Designing a minibinder for an Aeropyrum Mrr domain protein

The target is the restriction endonuclease type IV Mrr domain-containing protein from Aeropyrum.

Target sequence: MATAREAFEAKKLAARYGVVGKVAAGYRMAGYEVEVVDGSPEATANFKAWRRGESLVVRVYMKSGRVPVSVVEELASASGGSKPVLVLYGSGPKLTSEVLEKARELGVSIRRFRS

Starting binder sequence: HNYTKDELLHLLDVLETALEMYVRKEVPKEERKKILMFAYKIFAAIIDNFPEDPEIIDQIKKVLEAYKKSPKELMKEFIKLVKLVERKAAQ

Computed backbone of the complex, before any changes:
Amino acid sequence: MATAREAFEAKKLAARYGVVGKVAAGYRMAGYEVEVVDGSPEATANFKAWRRGESLVVRVYMKSGRVPVSVVEELASASGGSKPVLVLYGSGPKLTSEVLEKARELGVSIRRFRS
Amino acid sequence: HNYTKDELLHLLDVLETALEMYVRKEVPKEERKKILMFAYKIFAAIIDNFPEDPEIIDQIKKVLEAYKKSPKELMKEFIKLVKLVERKAAQ
Repeated sequence: MATAREAFEAKKLAARYGVVGKVAAGYRMAGYEVEVVDGSPEATANFKAWRRGESLVVRVYMKSGRVPVSVVEELASASGGSKPVLVLYGSGPKLTSEVLEKARELGVSIRRFRS
Repeated sequence: HNYTKDELLHLLDVLETALEMYVRKEVPKEERKKILMFAYKIFAAIIDNFPEDPEIIDQIKKVLEAYKKSPKELMKEFIKLVKLVERKAAQ
């Protein structure tokens, strides 16, 4: 019963928000409550995810090429006390040492799915 | 549920995301069973979409066996399953 409901919710998120929705649904399956706040691939932050003792603001980035430092900076500014998480989707986005250092400096977690 | 091939590919993407968090130990213990039950439902849907396909059955078995061995083996065999389903869906 719970798994059928989760699959239905995942389908709805993916249909409505594309890749952002698929990533958000993955967080939902991992035990987070999720809220898509801006499904645009150009948004500074796409969704919130939370569970007991943990609150995340997530940006999903899928453009090929070097990730601009501004993506990390803007996500950090938009996090509002929550943990900023930059999700790289696929193998196209490239990390530079500048981006990695800025993310460390600002407390932004970076992770990659579908590499 | 009857999933189309396109829906199945989307659900596989969702499952991959959840499994990555699972193998990195980022999923609370109480939520792990839900991910595994979701995986089982998706595997059943794959079989429904490709009935009596020995490649599909064999690869699902490899994923289940890899689950017992290690997280690294699980992800390796799961990604092979995703690619196999993508290939079969394109035929």

All structures and outcomes described here are a model's predictions, and none has been measured.

What happens when the starting binder, the first working design, has leucine in place of Phe38?

Result: The design ranks far lower. Phe38, on the binder's second helix, rests against the target's Ala7 and Met29, and with leucine the model finds no reliable placement for the binder. Leucine is also hydrophobic, so the size or flat shape of the ring probably matters.

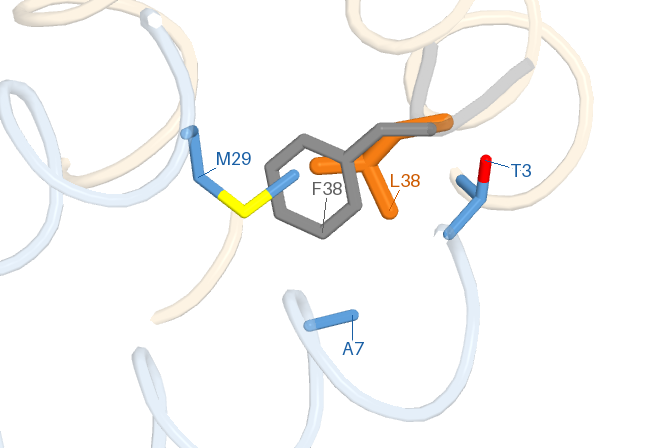
Leucine (orange) in place of the binder's Phe38 (gray), with target residues Thr3, Ala7 and Met29 in blue. The close-ups each come from a single predicted structure, whose polar contacts are dashed; the description keeps to bonds found in a majority of the models.

How does tryptophan in place of Phe38 compare?

Result: The predicted effect is negative. The fit against target Ala7 and Met29 gives way to an uncertain complex. The loss is smaller than with leucine, suggesting that a bulkier aromatic is a partial substitute.

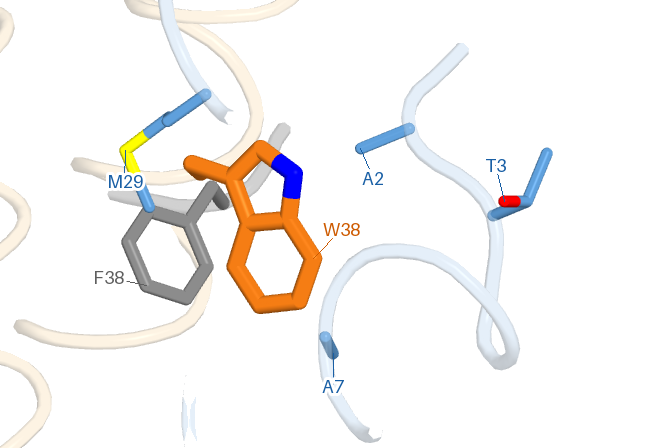
Tryptophan in place of Phe38, with target Ala2, Thr3, Ala7 and Met29.

What does histidine in place of Lys34 do?

Result: This design is less likely to bind, by the model. Lys34, on the second helix, touches target Met29 and forms a salt bridge with target Glu6, though it also lies near the target's positive Arg28. Histidine, shorter and mostly neutral, yields no dependable pose, so lysine's reach or charge may be useful.

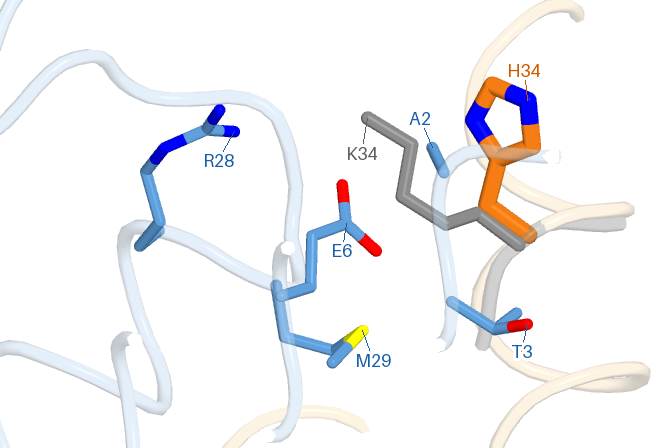
Histidine in place of Lys34, with target Glu6, Arg28 and Met29.

What about histidine in place of Phe38?

Result: It ranks far lower, and the model cannot settle on a pose. Histidine retains a ring, but a smaller, more polar one. The nonpolar patch formed by target Ala7 and Met29 appears to prefer phenylalanine's combination of size and hydrophobicity.

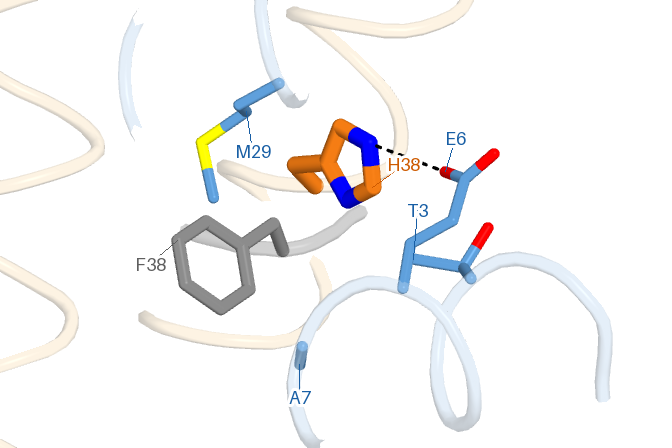
Histidine in place of Phe38, with target Thr3, Glu6, Ala7 and Met29.

How does the binder fare with alanine in place of Ile35?

Result: The design ranks lower. Ile35, on the second helix, also leans on target Met29. Alanine leaves the docking uncertain, plausibly because a single methyl group covers too little of the methionine.

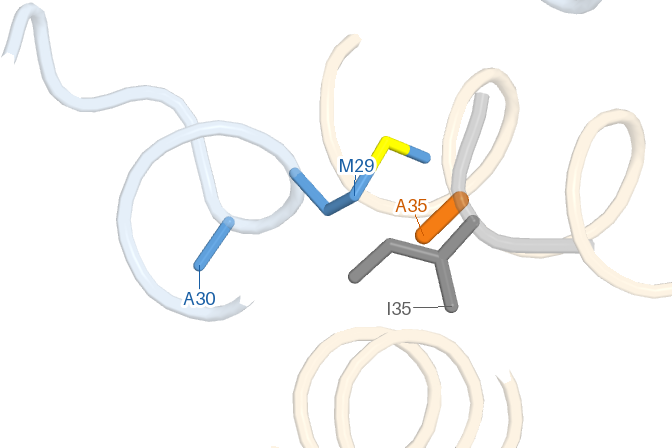
Alanine in place of Ile35, overlaid on the earlier pose beside target Met29 and Ala30.

What follows from serine in place of Lys41?

Result: The predicted effect is positive, and this becomes the working design. Lys41, on the second helix, only grazes target Thr3 and Ala4, and serine grazes just Thr3. Elsewhere, binder Asp13 gains a hydrogen bond to target Tyr89, while binder Lys34 loses both its salt bridge to target Glu6 and its closeness to target Arg28. The benefit may come from a small shift in seating, since the local contacts explain little.

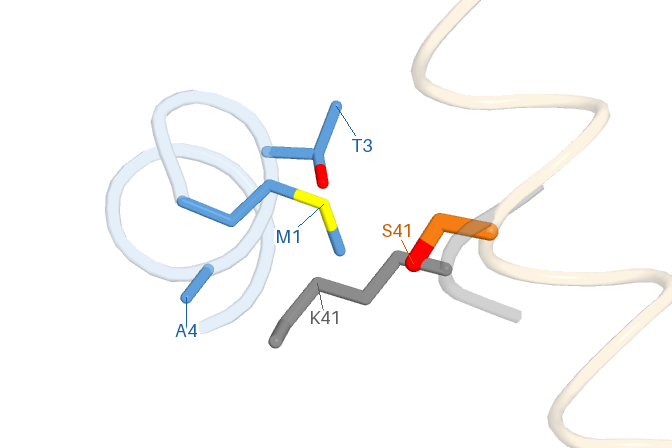
Serine in place of Lys41, with target Met1, Thr3 and Ala4.

With Ser41 carried forward, what is the effect of aspartate in place of Leu11?

Result: The design is far less likely to bind, by the model. Leu11, on the first helix, lies against target Ala7 in the working design, whereas aspartate gives no trustworthy complex. Burying a charge against a methyl group is probably costly.

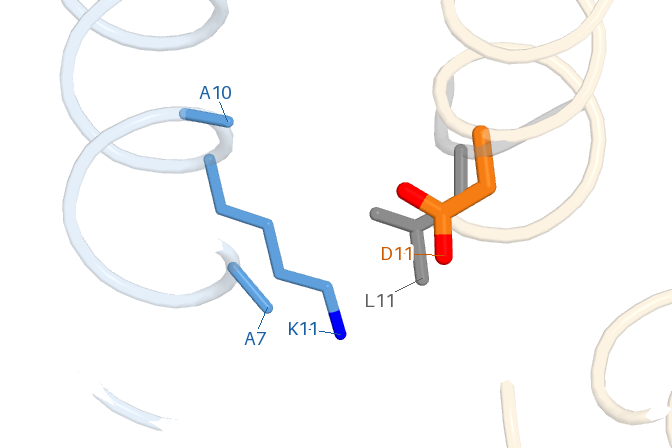
Aspartate in place of Leu11, with target Ala7, Ala10 and Lys11.

And isoleucine in place of Leu11?

Result: This too ranks far lower. Isoleucine touches target Ala10 instead of Ala7. Binder His1 picks up target Ala4, but binder Val27 leaves target Ala30, and binder Lys34 leaves target Glu6 and Met29. With size and hydrophobicity preserved, the likely cause is branching next to the backbone, which may alter how the helix sits.

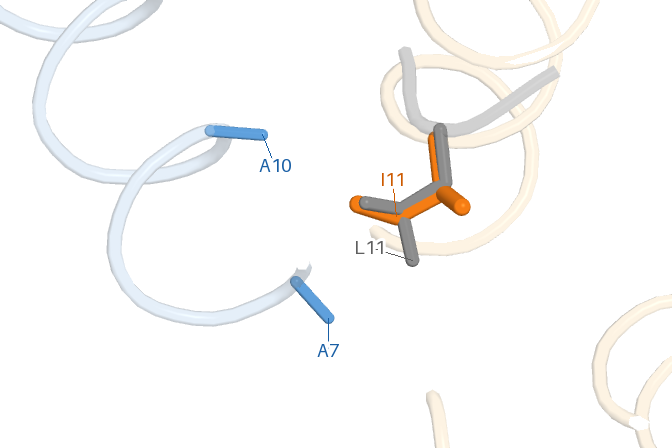
Isoleucine in place of Leu11, with target Ala7 and Ala10.

How does serine in place of Ile35 turn out?

Result: The predicted effect is strongly negative. Where isoleucine meets target Met29, serine leaves the model unsure of the binder's position. Like the alanine design, this points to a need for nonpolar bulk here.

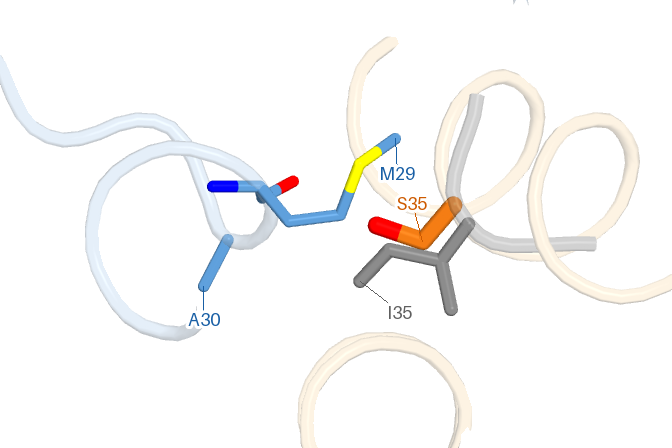
Serine in place of Ile35, overlaid on the earlier pose beside target Met29 and Ala30.

What happens with glycine in place of Arg24?

Result: The design ranks far lower. Arg24, at the end of the first helix, sits near the like charge of target Arg111, yet removing it produces no reliable pose. The contacts do not explain this, although flexible glycine might loosen the helix end.

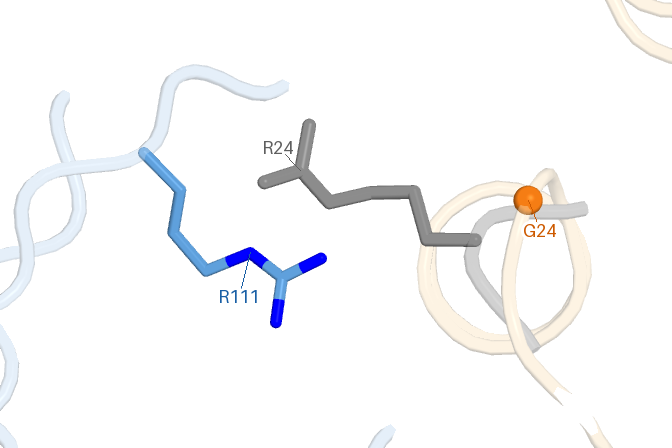
Glycine in place of Arg24, overlaid on the earlier pose beside target Arg111.

What does isoleucine in place of Pro28 do?

Result: Binding is far less likely, by the model. Pro28, in the loop between the first two helices, rests on target Arg51. Isoleucine keeps that contact and adds target Gly31, while binder Lys34 loses target Met29. Proline's hold on the loop's shape may be worth more than the added contact.

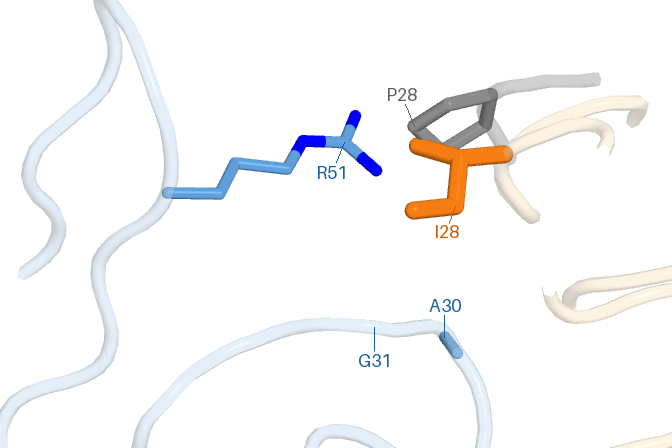
Isoleucine in place of Pro28, with target Ala30, Gly31 and Arg51.

How does methionine in place of Lys34 compare?

Result: It ranks far lower, with no dependable placement on the target. In this working design Lys34 touches target Glu6 and Met29 without a salt bridge, so a broken bridge cannot be the explanation. Methionine has similar reach, which suggests that the charged tip helps in some broader way.

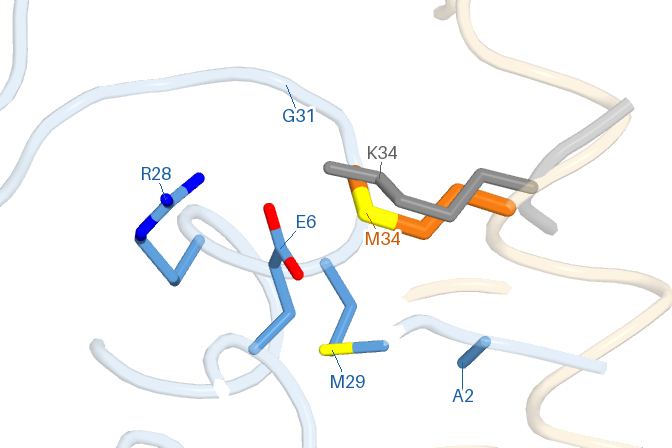
Methionine in place of Lys34, with target Glu6, Arg28 and Met29.

What comes of arginine in place of Tyr3?

Result: The predicted effect is strongly negative. Tyr3, in the binder's opening loop, lies on target Ala7, and arginine makes the pose uncertain. A flexible, charged side chain probably covers this small nonpolar spot less well than a ring.

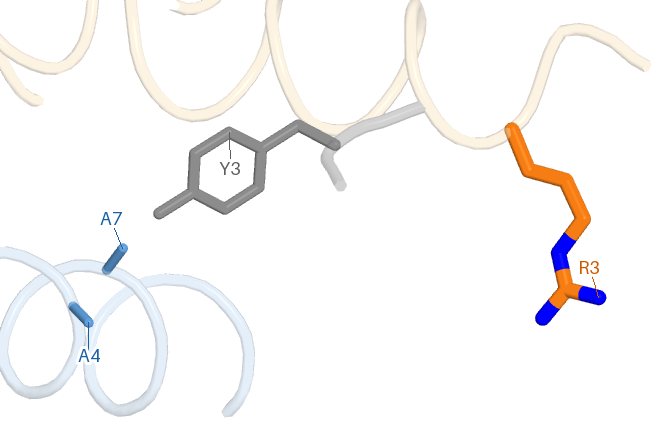
Arginine in place of Tyr3, overlaid on the earlier pose beside target Ala4 and Ala7.

What about glutamate in place of Met21?

Result: The design ranks lower. Met21, on the first helix, nestles against target Tyr27 and Ala30. With glutamate the binder docks differently, and the new side chain forms a salt bridge with target Arg66. The original, largely nonpolar site seems poorly suited to a charge.

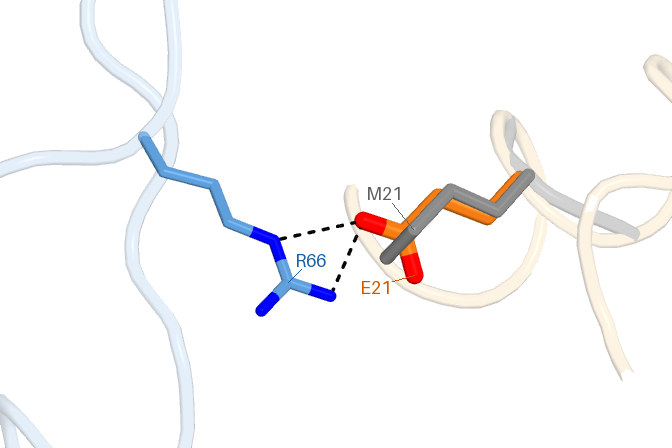
Glutamate in place of Met21 beside target Arg66, with the earlier binder overlaid on the new pose.

What is the effect of glutamine in place of Glu31?

Result: It ranks about the same and is not carried forward. Glu31, on the second helix, touches target Ala30 and Gly31. Glutamine keeps both and also meets target Met29, donating a hydrogen bond to its backbone. Binder Lys34 meanwhile loses target Glu6 and Met29, so gains and losses may cancel.

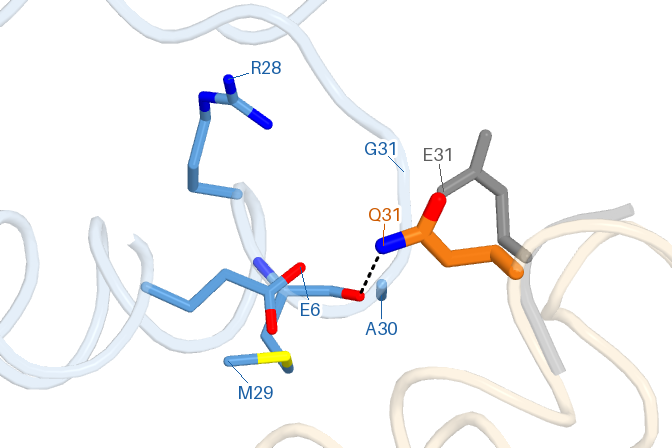
Glutamine in place of Glu31, with target Met29, Ala30 and Gly31.

How does the binder fare with valine in place of Thr17?

Result: It is far more likely to bind, by the model, and becomes the working design. Both side chains sit on the first helix against target Gly26 and Phe113. Valine has nearly the same shape but carries a methyl where threonine has a hydroxyl, probably sparing the cost of burying a polar group. Binder Lys34 also regains its salt bridge with target Glu6.

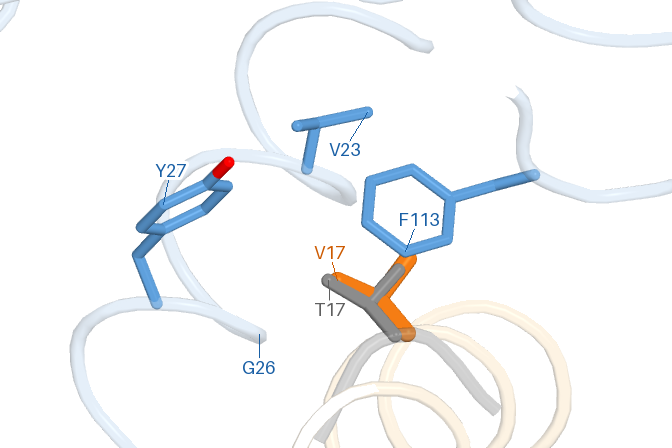
Valine in place of Thr17, with target Val23, Gly26, Tyr27 and Phe113.

With Val17 and Ser41 carried forward, what does leucine in place of Met21 do?

Result: The predicted effect is negative. Leucine retains the contacts with target Tyr27 and Ala30, and binder Val17 even gains target Val23, so the contacts do not account for the drop. Methionine's unbranched, flexible chain may fit more comfortably.

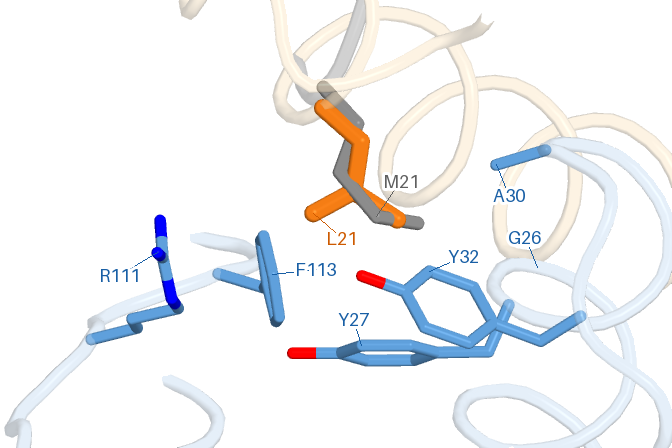
Leucine in place of Met21, with target Tyr27, Ala30 and Phe113.

What happens with isoleucine in place of His10?

Result: The design ranks higher and becomes the working design. His10, on the first helix, touches target Ala14 and Lys22, while isoleucine touches only Lys22. Binder Val17 gains target Tyr27, and binder Leu11 loses a contact with target Lys11. Isoleucine may be a better partner for the hydrocarbon stem of target Lys22.

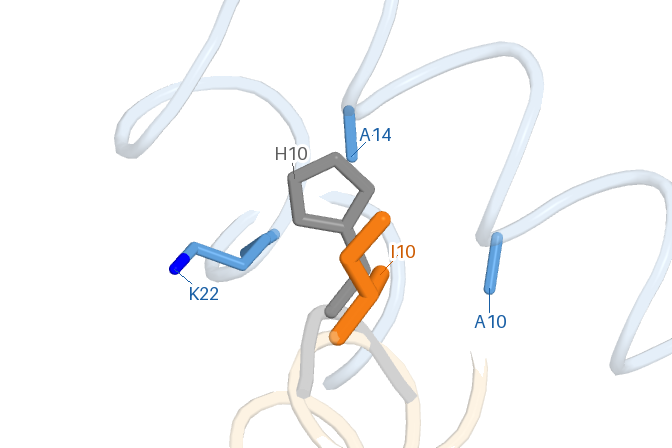
Isoleucine in place of His10, with target Ala10, Ala14 and Lys22.

With Ile10 also kept, what follows from alanine in place of Val14?

Result: It ranks far lower. Val14, on the first helix, spans target Ala10, Lys22 and Ala25, but alanine reaches only Ala25. Binder Ile10, Leu15 and Glu16 gain target Ala14, Met29 and Phe113 respectively, while binder Val27 loses target Ala30. The new contacts apparently cannot make up for an underfilled central site.

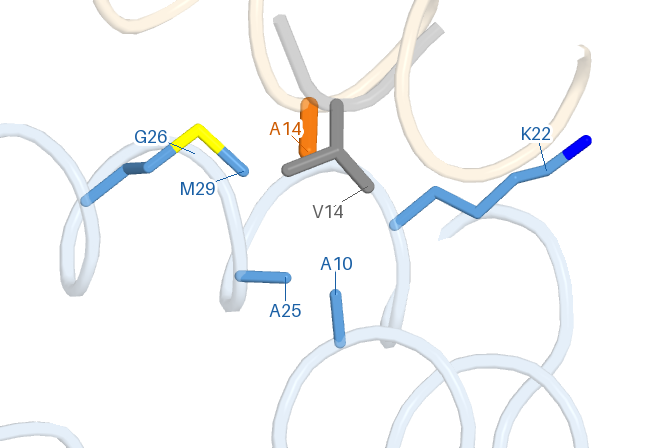
Alanine in place of Val14, with target Ala10, Lys22 and Ala25.

The best design overall has isoleucine in place of His10, valine in place of Thr17 and serine in place of Lys41. It ranks far higher than the start, and its interface is predicted with confidence.

Final binder sequence: HNYTKDELLILLDVLEVALEMYVRKEVPKEERKKILMFAYSIFAAIIDNFPEDPEIIDQIKKVLEAYKKSPKELMKEFIKLVKLVERKAAQ

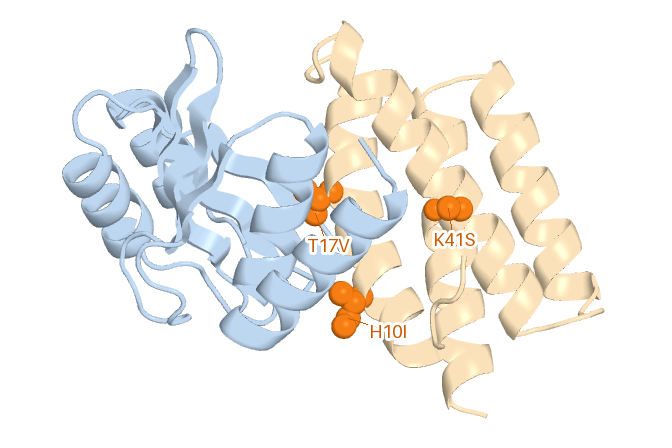
The final complex, with the target pale blue, the binder pale orange and the changed side chains Ile10, Val17 and Ser41 as orange spheres.

The predictions favor a closely fitted nonpolar face on the binder's first helix: Ile10 against target Lys22, Leu11 against Ala7, Val14 among Ala10, Lys22 and Ala25, Val17 against Gly26, Tyr27 and Phe113, and Met21 against Tyr27 and Ala30. They also favor binder Ile35 and Phe38 over target Met29, and the rings of binder Tyr3 and Phe38 beside target Ala7.

Around this core, the modelled salt bridges join binder Glu7 to target Lys11, Asp13 to Lys22 and Arg114, Glu26 to Arg111, and Glu86 to Arg114, though no change tests these acidic positions. The model prefers serine to lysine at binder position 41, accepts glutamate or glutamine at 31, and favors keeping Arg24, Pro28 and Lys34, even though Lys34 is not among the final contacts.

The predictions argue against putting charged or polar groups on the nonpolar face and against shrinking binder Val14, Ile35 or Phe38. Even hydrophobic substitutes at binder positions 11, 21 and 38 rank lower, so this target appears to want the shape of each side chain matched as well as its chemistry.